Mutations in an antibody Fv designed against a DUF7508 domain-containing protein

The target was a DUF7508 domain-containing protein from unclassified Halobacteriales, or possibly one domain of it: MPLSKRWRDLDRDAVGATPNRYGVVEFGTDGEVESIEVGVVRDTVKDAVAYGDHGQVRWQAAQNRDHAERLAADHRDRH

The starting design was a 223-residue antibody Fv: VH: EVQLQQSGPVLVKPGASVKISCKASGYTFTKFSMHWVRQSNGKSLEWIGRIGTSSGWKSYKHNFKDKASLTVDKSSSTAYMELHSLTSEDSAVYYCARKPFDYWGQGTTLTVSS VL: QAVVTQESALTTSPGETVTLTCRSSTGAITDIHIVNWVQEKPDHLFTGLIAGTKIRMPGVPARFSGSLIGDKAALTITGAQTEDEAIYFCALLENSEMVFGGGTKLTVL

Predicted structure:
Amino acid sequence: MPLSKRWRDLDRDAVGATPNRYGVVEFGTDGEVESIEVGVVRDTVKDAVAYGDHGQVRWQAAQNRDHAERLAADHRDRH
Amino acid sequence: EVQLQQSGPVLVKPGASVKISCKASGYTFTKFSMHWVRQSNGKSLEWIGRIGTSSGWKSYKHNFKDKASLTVDKSSSTAYMELHSLTSEDSAVYYCARKPFDYWGQGTTLTVSS
Amino acid sequence: QAVVTQESALTTSPGETVTLTCRSSTGAITDIHIVNWVQEKPDHLFTGLIAGTKIRMPGVPARFSGSLIGDKAALTITGAQTEDEAIYFCALLENSEMVFGGGTKLTVL
Repeated sequence: MPLSKRWRDLDRDAVGATPNRYGVVEFGTDGEVESIEVGVVRDTVKDAVAYGDHGQVRWQAAQNRDHAERLAADHRDRH
Repeated sequence: EVQLQQSGPVLVKPGASVKISCKASGYTFTKFSMHWVRQSNGKSLEWIGRIGTSSGWKSYKHNFKDKASLTVDKSSSTAYMELHSLTSEDSAVYYCARKPFDYWGQGTTLTVSS
Repeated sequence: QAVVTQESALTTSPGETVTLTCRSSTGAITDIHIVNWVQEKPDHLFTGLIAGTKIRMPGVPARFSGSLIGDKAALTITGAQTEDEAIYFCALLENSEMVFGGGTKLTVL
């Protein structure tokens, strides 16, 4: 299932809203998912602002890395 | 070797439109967004906008929203910037630069003269 | 709108450590600002040095480093060389727009 969270523009304000926790990060354009990443959410979003090729971002925090990986696997199977 | 090759210098009259090209080579074009920046005669750099080379998503600096139009052609690995309703204040050197500004084109000199 | 301020000029000598700074008119620069540093060599040759505030781009000499110092972003050249004579720009992502500083002309005597 895609993340239910509202899409944010991929910018400084989005970085400021991120938790410093493991999670799943979805990047997209105009509400369409383009990539799904696992990592520390803040670091992942910071890298995407610096390097990434996407307009929008949303995320789901997880309990730990293993939980984030399971969530990401589930999301990839739907896309 | 990463290269961004821009189209040549342009001389036009006020009111004209021009289209500047930026052909990329030496890397996967769709992995990096393209930025456009201008520099007016020894002045600081002004960011114009960016375009997602895979998605086509665009973002412009506020004062360039009606001045510039960004497009890409994935099949030729080329980014384009069209500039509209040109005035002498638009005379500058225009650069393409891939995210994260690590590689830049050689610049395209635009002269708008009556 | 944000104004990004840099030293207009700095002079150093080969082997010395020099630090260039970047300041935002909107407040302190923090880890969420995503700072880039770009070098312009005399023939209008632009290259990126630092992205993500402190990440050195591939092929950039190790003497270049990026950091935050107090309220400012900084580019430090440890052991400056004559070929480092150039203009250095910082760029900040401010509210979905990139804002460049005015550039610092570094002279290496």

The modelled site comprised target residues R12, D13, V15, G16, K46 and A48 to Y51 in helices, T29, E34, G55 and Q56 in strands, and D9, D11 and G52 to H54 in loops. Binder residues are marked VH or VL, and unmarked residues belong to the target. Numbering is sequential along each chain. All structures and binding outcomes were computed, with no experimental measurements behind them.

Each mutant was made from the best design so far and compared with it. The starting design could not be placed reliably on the target.

The outcome of VH G52→S was a predicted gain in binding. The new CDR-H2 serine lay against D53 and hydrogen-bonded to both its side chain and its backbone. A small hydroxyl group suits a nearby carboxylate, and it probably helped anchor the binder to this target loop. The mutation was carried forward.

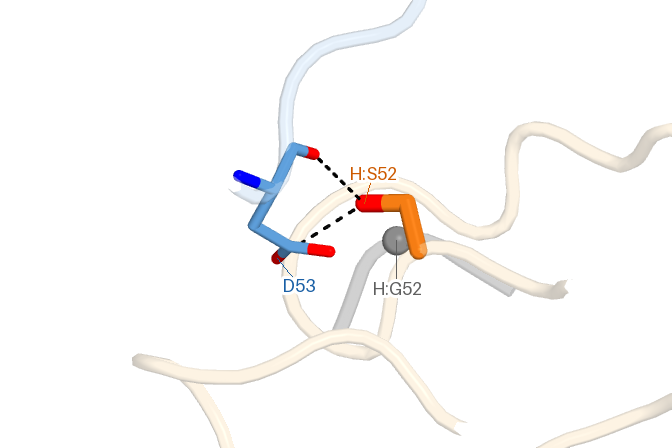
VH G52→S beside target D53, with the old side chain in gray, the new in orange and target residues in blue. Throughout, dashed lines are the polar contacts of just the one model drawn; only those that persist from model to model count as bonds in the text.

Upon VH R50→H, the complex was predicted to form less readily. The CDR-H2 arginine had hydrogen-bonded to the H54 backbone, whereas histidine made no lasting contact, probably because it was too short. VH S52 also lost its packing against D53. Arginine was retained.

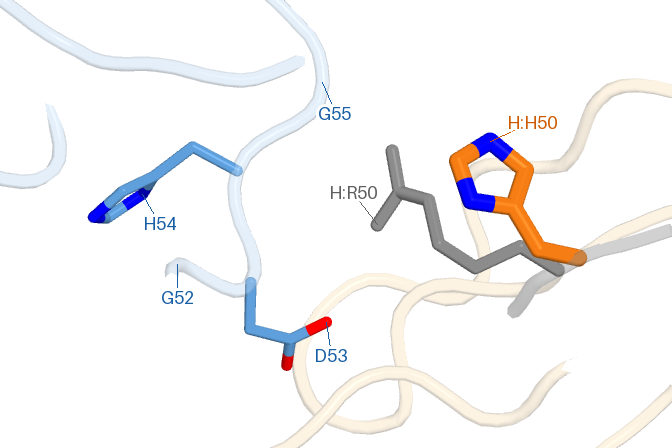
VH R50→H with target G52, D53, H54 and G55.

For VL N95→G, the prediction was better binding. Both residues made the same backbone-to-backbone hydrogen bond from CDR-L3 to R12, so the contacts did not explain the gain. Glycine may have let the loop hold that geometry with less strain. This mutant became the best design so far.

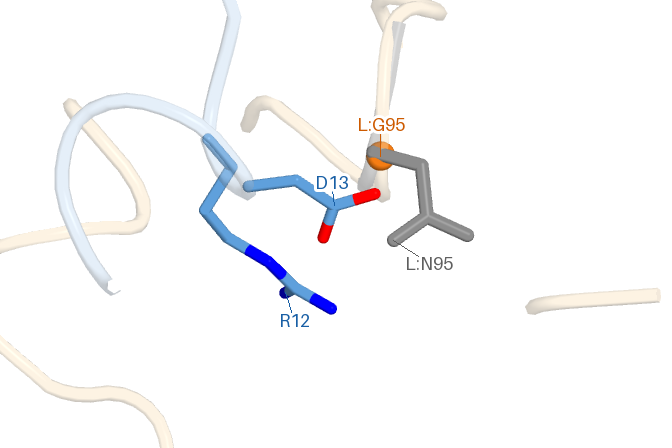
VL N95→G with target R12 and D13.

The mutant combining VL I34→P and VL G95→Y looked like a large step backward in the predictions. No reliable complex emerged. Previously, VL I34 in CDR-L1 had rested against K46 and A50, and VL G95 had bonded to the R12 backbone. Proline restricts the backbone and tyrosine adds bulk, so either could have disturbed its loop. Neither was kept.

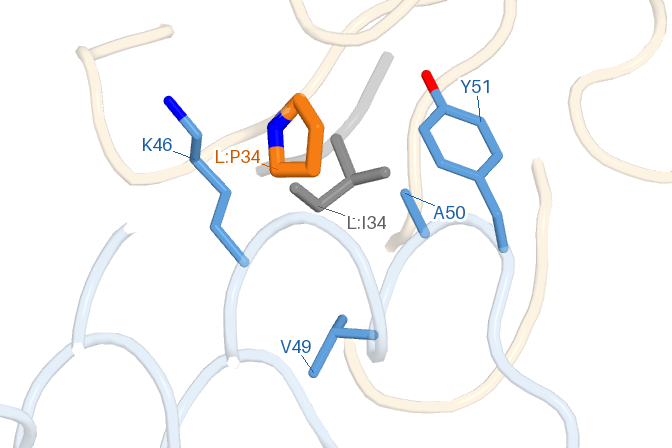
VL I34→P with target K46, V49, A50 and Y51.

The outcome of VH W57→R with VH K99→H was a loss of predicted binding. In CDR-H2, tryptophan had covered T29 and G55, while arginine kept G55, left T29 and formed a salt bridge with D9. In CDR-H3, lysine had hydrogen-bonded to the backbone of target V49 and G52 and lain against Y51 and G52. Histidine kept the V49 and Y51 contacts but exchanged G52 for A50. Despite new contacts elsewhere, VH S33, VH R50 and VH S52 lost hydrogen bonds to D53 or H54, suggesting a loosened hold on that loop. Both mutations were dropped.

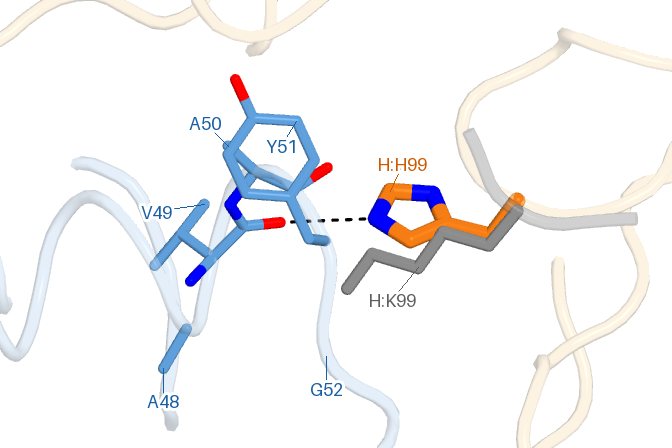
VH K99→H with target residues A48 to G52.

With VH K31→I and VL H33→Q, the complex was predicted to form about as readily as before. Both residues at VH 31, in CDR-H1, only grazed D53. In CDR-L1, glutamine preserved the histidine's hydrogen bond to R12 but not its packing. VL D31 traded its salt bridge with K46 for a backbone hydrogen bond, and contacts gained with V49 and D11 may have offset the losses. The pair was not adopted.

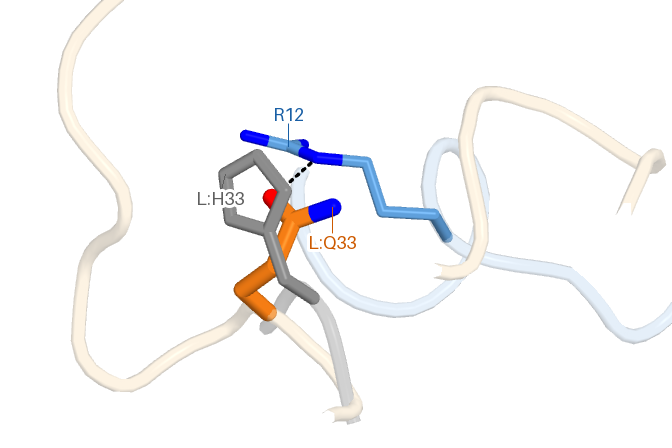
VL H33→Q with target R12.

For VH S52→N with VL G52→F, much worse binding was predicted. The Fv no longer had a dependable placement. Asparagine may have fitted D53 less well than serine had, or phenylalanine may have crowded A50 and Y51, which the CDR-L2 glycine had only brushed. The two effects could not be separated, and the mutant was discarded.

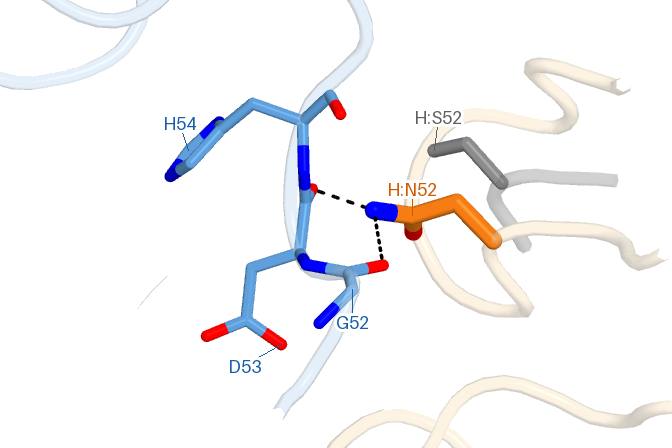
VH S52→N with target G52, D53 and H54.

The mutant carrying VH K58→T and VL E97→H looked like a setback in predicted binding. Neither position, in CDR-H2 and CDR-L3 respectively, touched the target consistently before or after. The effect was presumably indirect, as VH R50 lost its bond to the H54 backbone, although VL contacts with K46 and V49 were gained. The best design so far was unchanged.

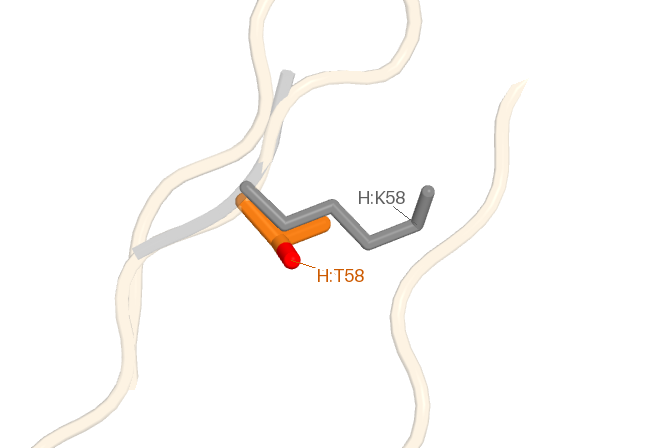
VH K58→T, with no target residue near enough to be drawn.

The outcome of VL I32→T with VL K54→T was a gain in computed binding. At VL 32 in CDR-L1, threonine kept the isoleucine's packing against R12 and V15 and added a hydrogen bond to R12, as its branched shape and hydroxyl group allow. VL I34 gained contact with V49, and VL S96 switched from packing against D11 to hydrogen-bonding with it. VL 54 in CDR-L2 made no stable contact in either form, but removing its charge may also have mattered. Both mutations were carried forward.

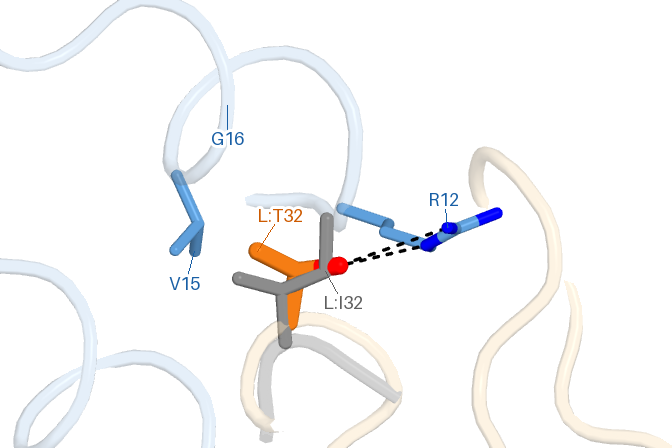
VL I32→T with target R12, V15 and G16.

Upon VL G52→V, the complex was predicted to form far less readily. Valine pressed against A50 and Y51, which glycine had scarcely reached, but VL D31 lost its salt bridge and packing with K46, and VH R50 lost its bond to H54. The added side chain probably wedged against the target helix and shifted the interface, at a cost that the new contacts did not repay. Glycine was retained.

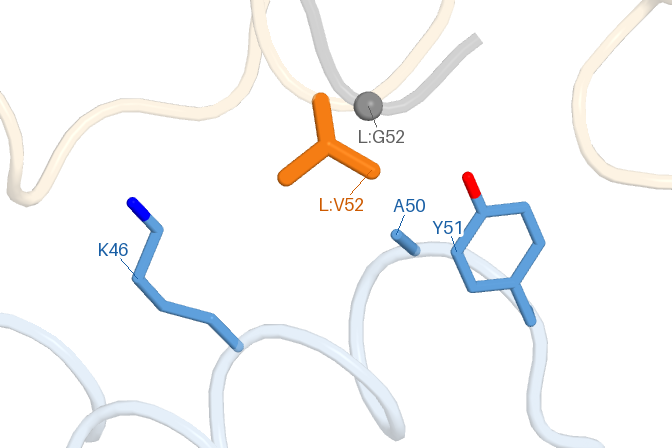
VL G52→V with target K46, A50 and Y51.

For VL G52→L with VL G95→R, the prediction was worse binding. Leucine contacted K46, A50 and Y51, while arginine kept the backbone bond to R12 and added a salt bridge with D13. The same VL D31 and VH R50 contacts disappeared as with valine, again suggesting crowding. The milder penalty could have reflected either leucine's different shape or compensation by arginine. Neither mutation was kept.

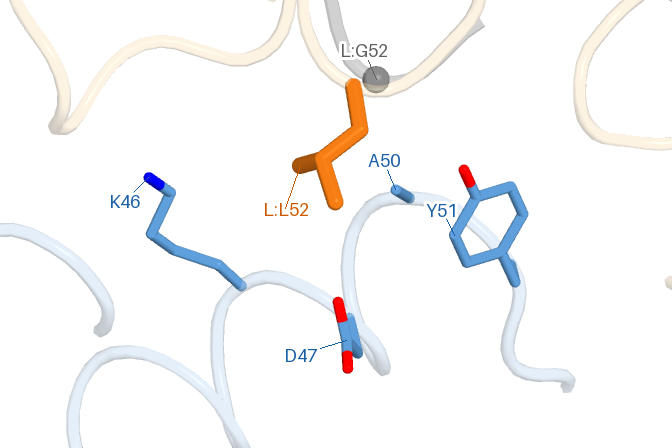
VL G52→L with target K46, D47, A50 and Y51.

The single VH W57→R mutant looked like a step backward in the modelling. Arginine stayed against G55 and hydrogen-bonded to the H54 backbone, but gave up the tryptophan's contact with T29. VH S33, VH R50 and VH S52 again lost bonds to D53 or H54. The broad aromatic ring therefore seemed to brace that network better than a flexible, charged side chain. Tryptophan stayed.

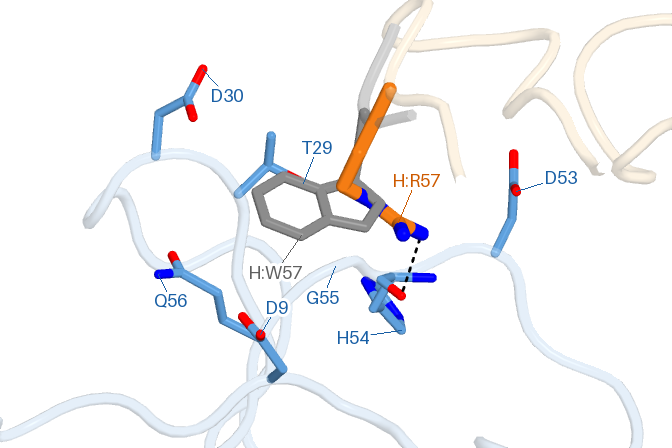
VH W57→R with target residues including D9, T29, D53, H54 and G55.

The outcome of VH K99→D was a large predicted loss of binding. No credible binding arrangement remained. Lysine's long, positive side chain had been well suited to donating hydrogen bonds to the backbone of target V49 and G52 at the end of a helix. Aspartate is short and negative, and probably could neither reach nor complement those carbonyl groups. Lysine was retained.

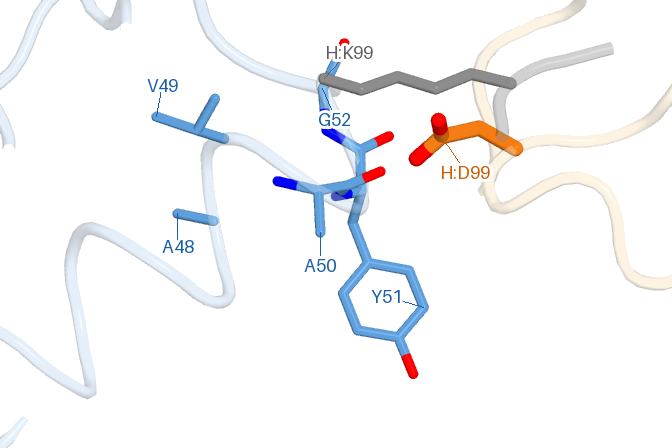
VH K99→D with target residues A48 to G52.

With VH S52→D and VH P100→D, the complex was predicted to form far less readily. The binder could not be positioned with confidence. The first mutation replaced a hydrogen-bond partner of D53 with a like charge, and the second replaced the nonpolar CDR-H3 ring that had rested on Y51. Either could have caused the loss, and both were discarded.

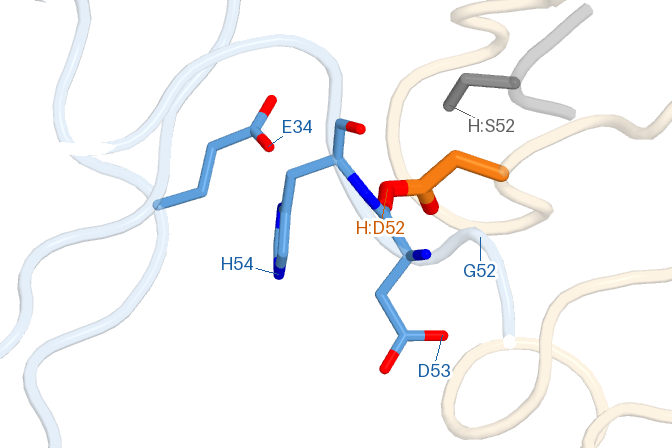
VH S52→D with target E34, G52, D53 and H54.

For VH S54→R, the prediction was essentially no change. The CDR-H2 serine had hydrogen-bonded to D53 through its backbone and side chain. Arginine instead formed salt bridges with E34 and D53 and a hydrogen bond to H54, while VH S33 lost its bonds to D53 and VH R50 its bond to H54. Gains and losses apparently cancelled, and the mutation was not adopted.

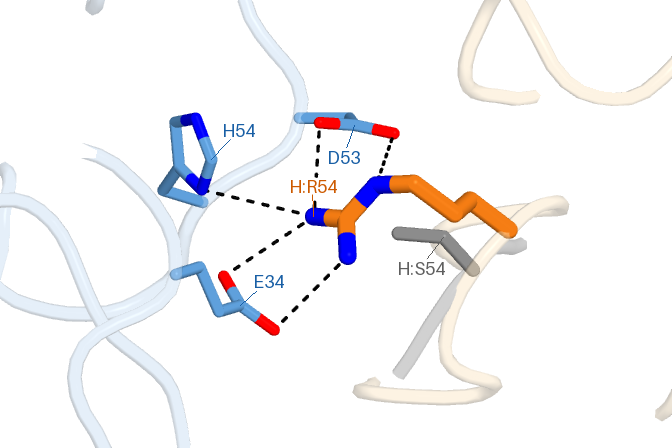
VH S54→R with target E34, D53 and H54.

The best design overall carried VH G52→S, VL I32→T, VL K54→T and VL N95→G. It was predicted to bind far better than the start, although confidence in its interface was only moderate.

Its sequence was: VH: EVQLQQSGPVLVKPGASVKISCKASGYTFTKFSMHWVRQSNGKSLEWIGRISTSSGWKSYKHNFKDKASLTVDKSSSTAYMELHSLTSEDSAVYYCARKPFDYWGQGTTLTVSS VL: QAVVTQESALTTSPGETVTLTCRSSTGAITDTHIVNWVQEKPDHLFTGLIAGTTIRMPGVPARFSGSLIGDKAALTITGAQTEDEAIYFCALLEGSEMVFGGGTKLTVL

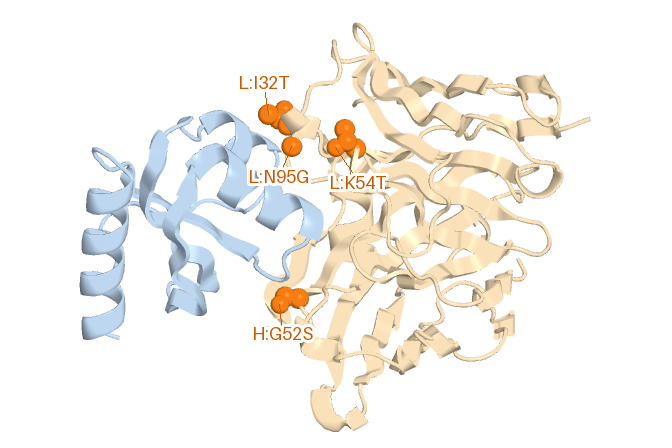
The final complex, with the target in pale blue, the binder in pale orange and side chains that differ from the start as orange spheres.

On the VH side, the predictions favored small hydrogen-bond donors around D53, chiefly VH S52, supported by VH S33, VH S54 and the VH T53 backbone. They also favored long, positive side chains reaching the target backbone from VH R50 and VH K99, and an aromatic ring at VH W57 over T29 and G55. VH P100 supplied nonpolar contact with Y51.

On the VL side, the favored design surrounded R12 with the polar VL T32 and VL H33, the acidic VL E94 and the backbone of VL G95. It paired VL D31 with K46 and set the hydrophobic VL I34 against the same helix. The predictions argued against added bulk at VL 52, an acid at VH 99, histidine at VH 50 and arginine at VH 57. New salt bridges brought no net predicted benefit when hydrogen bonds to the D53 and H54 loop were lost alongside them.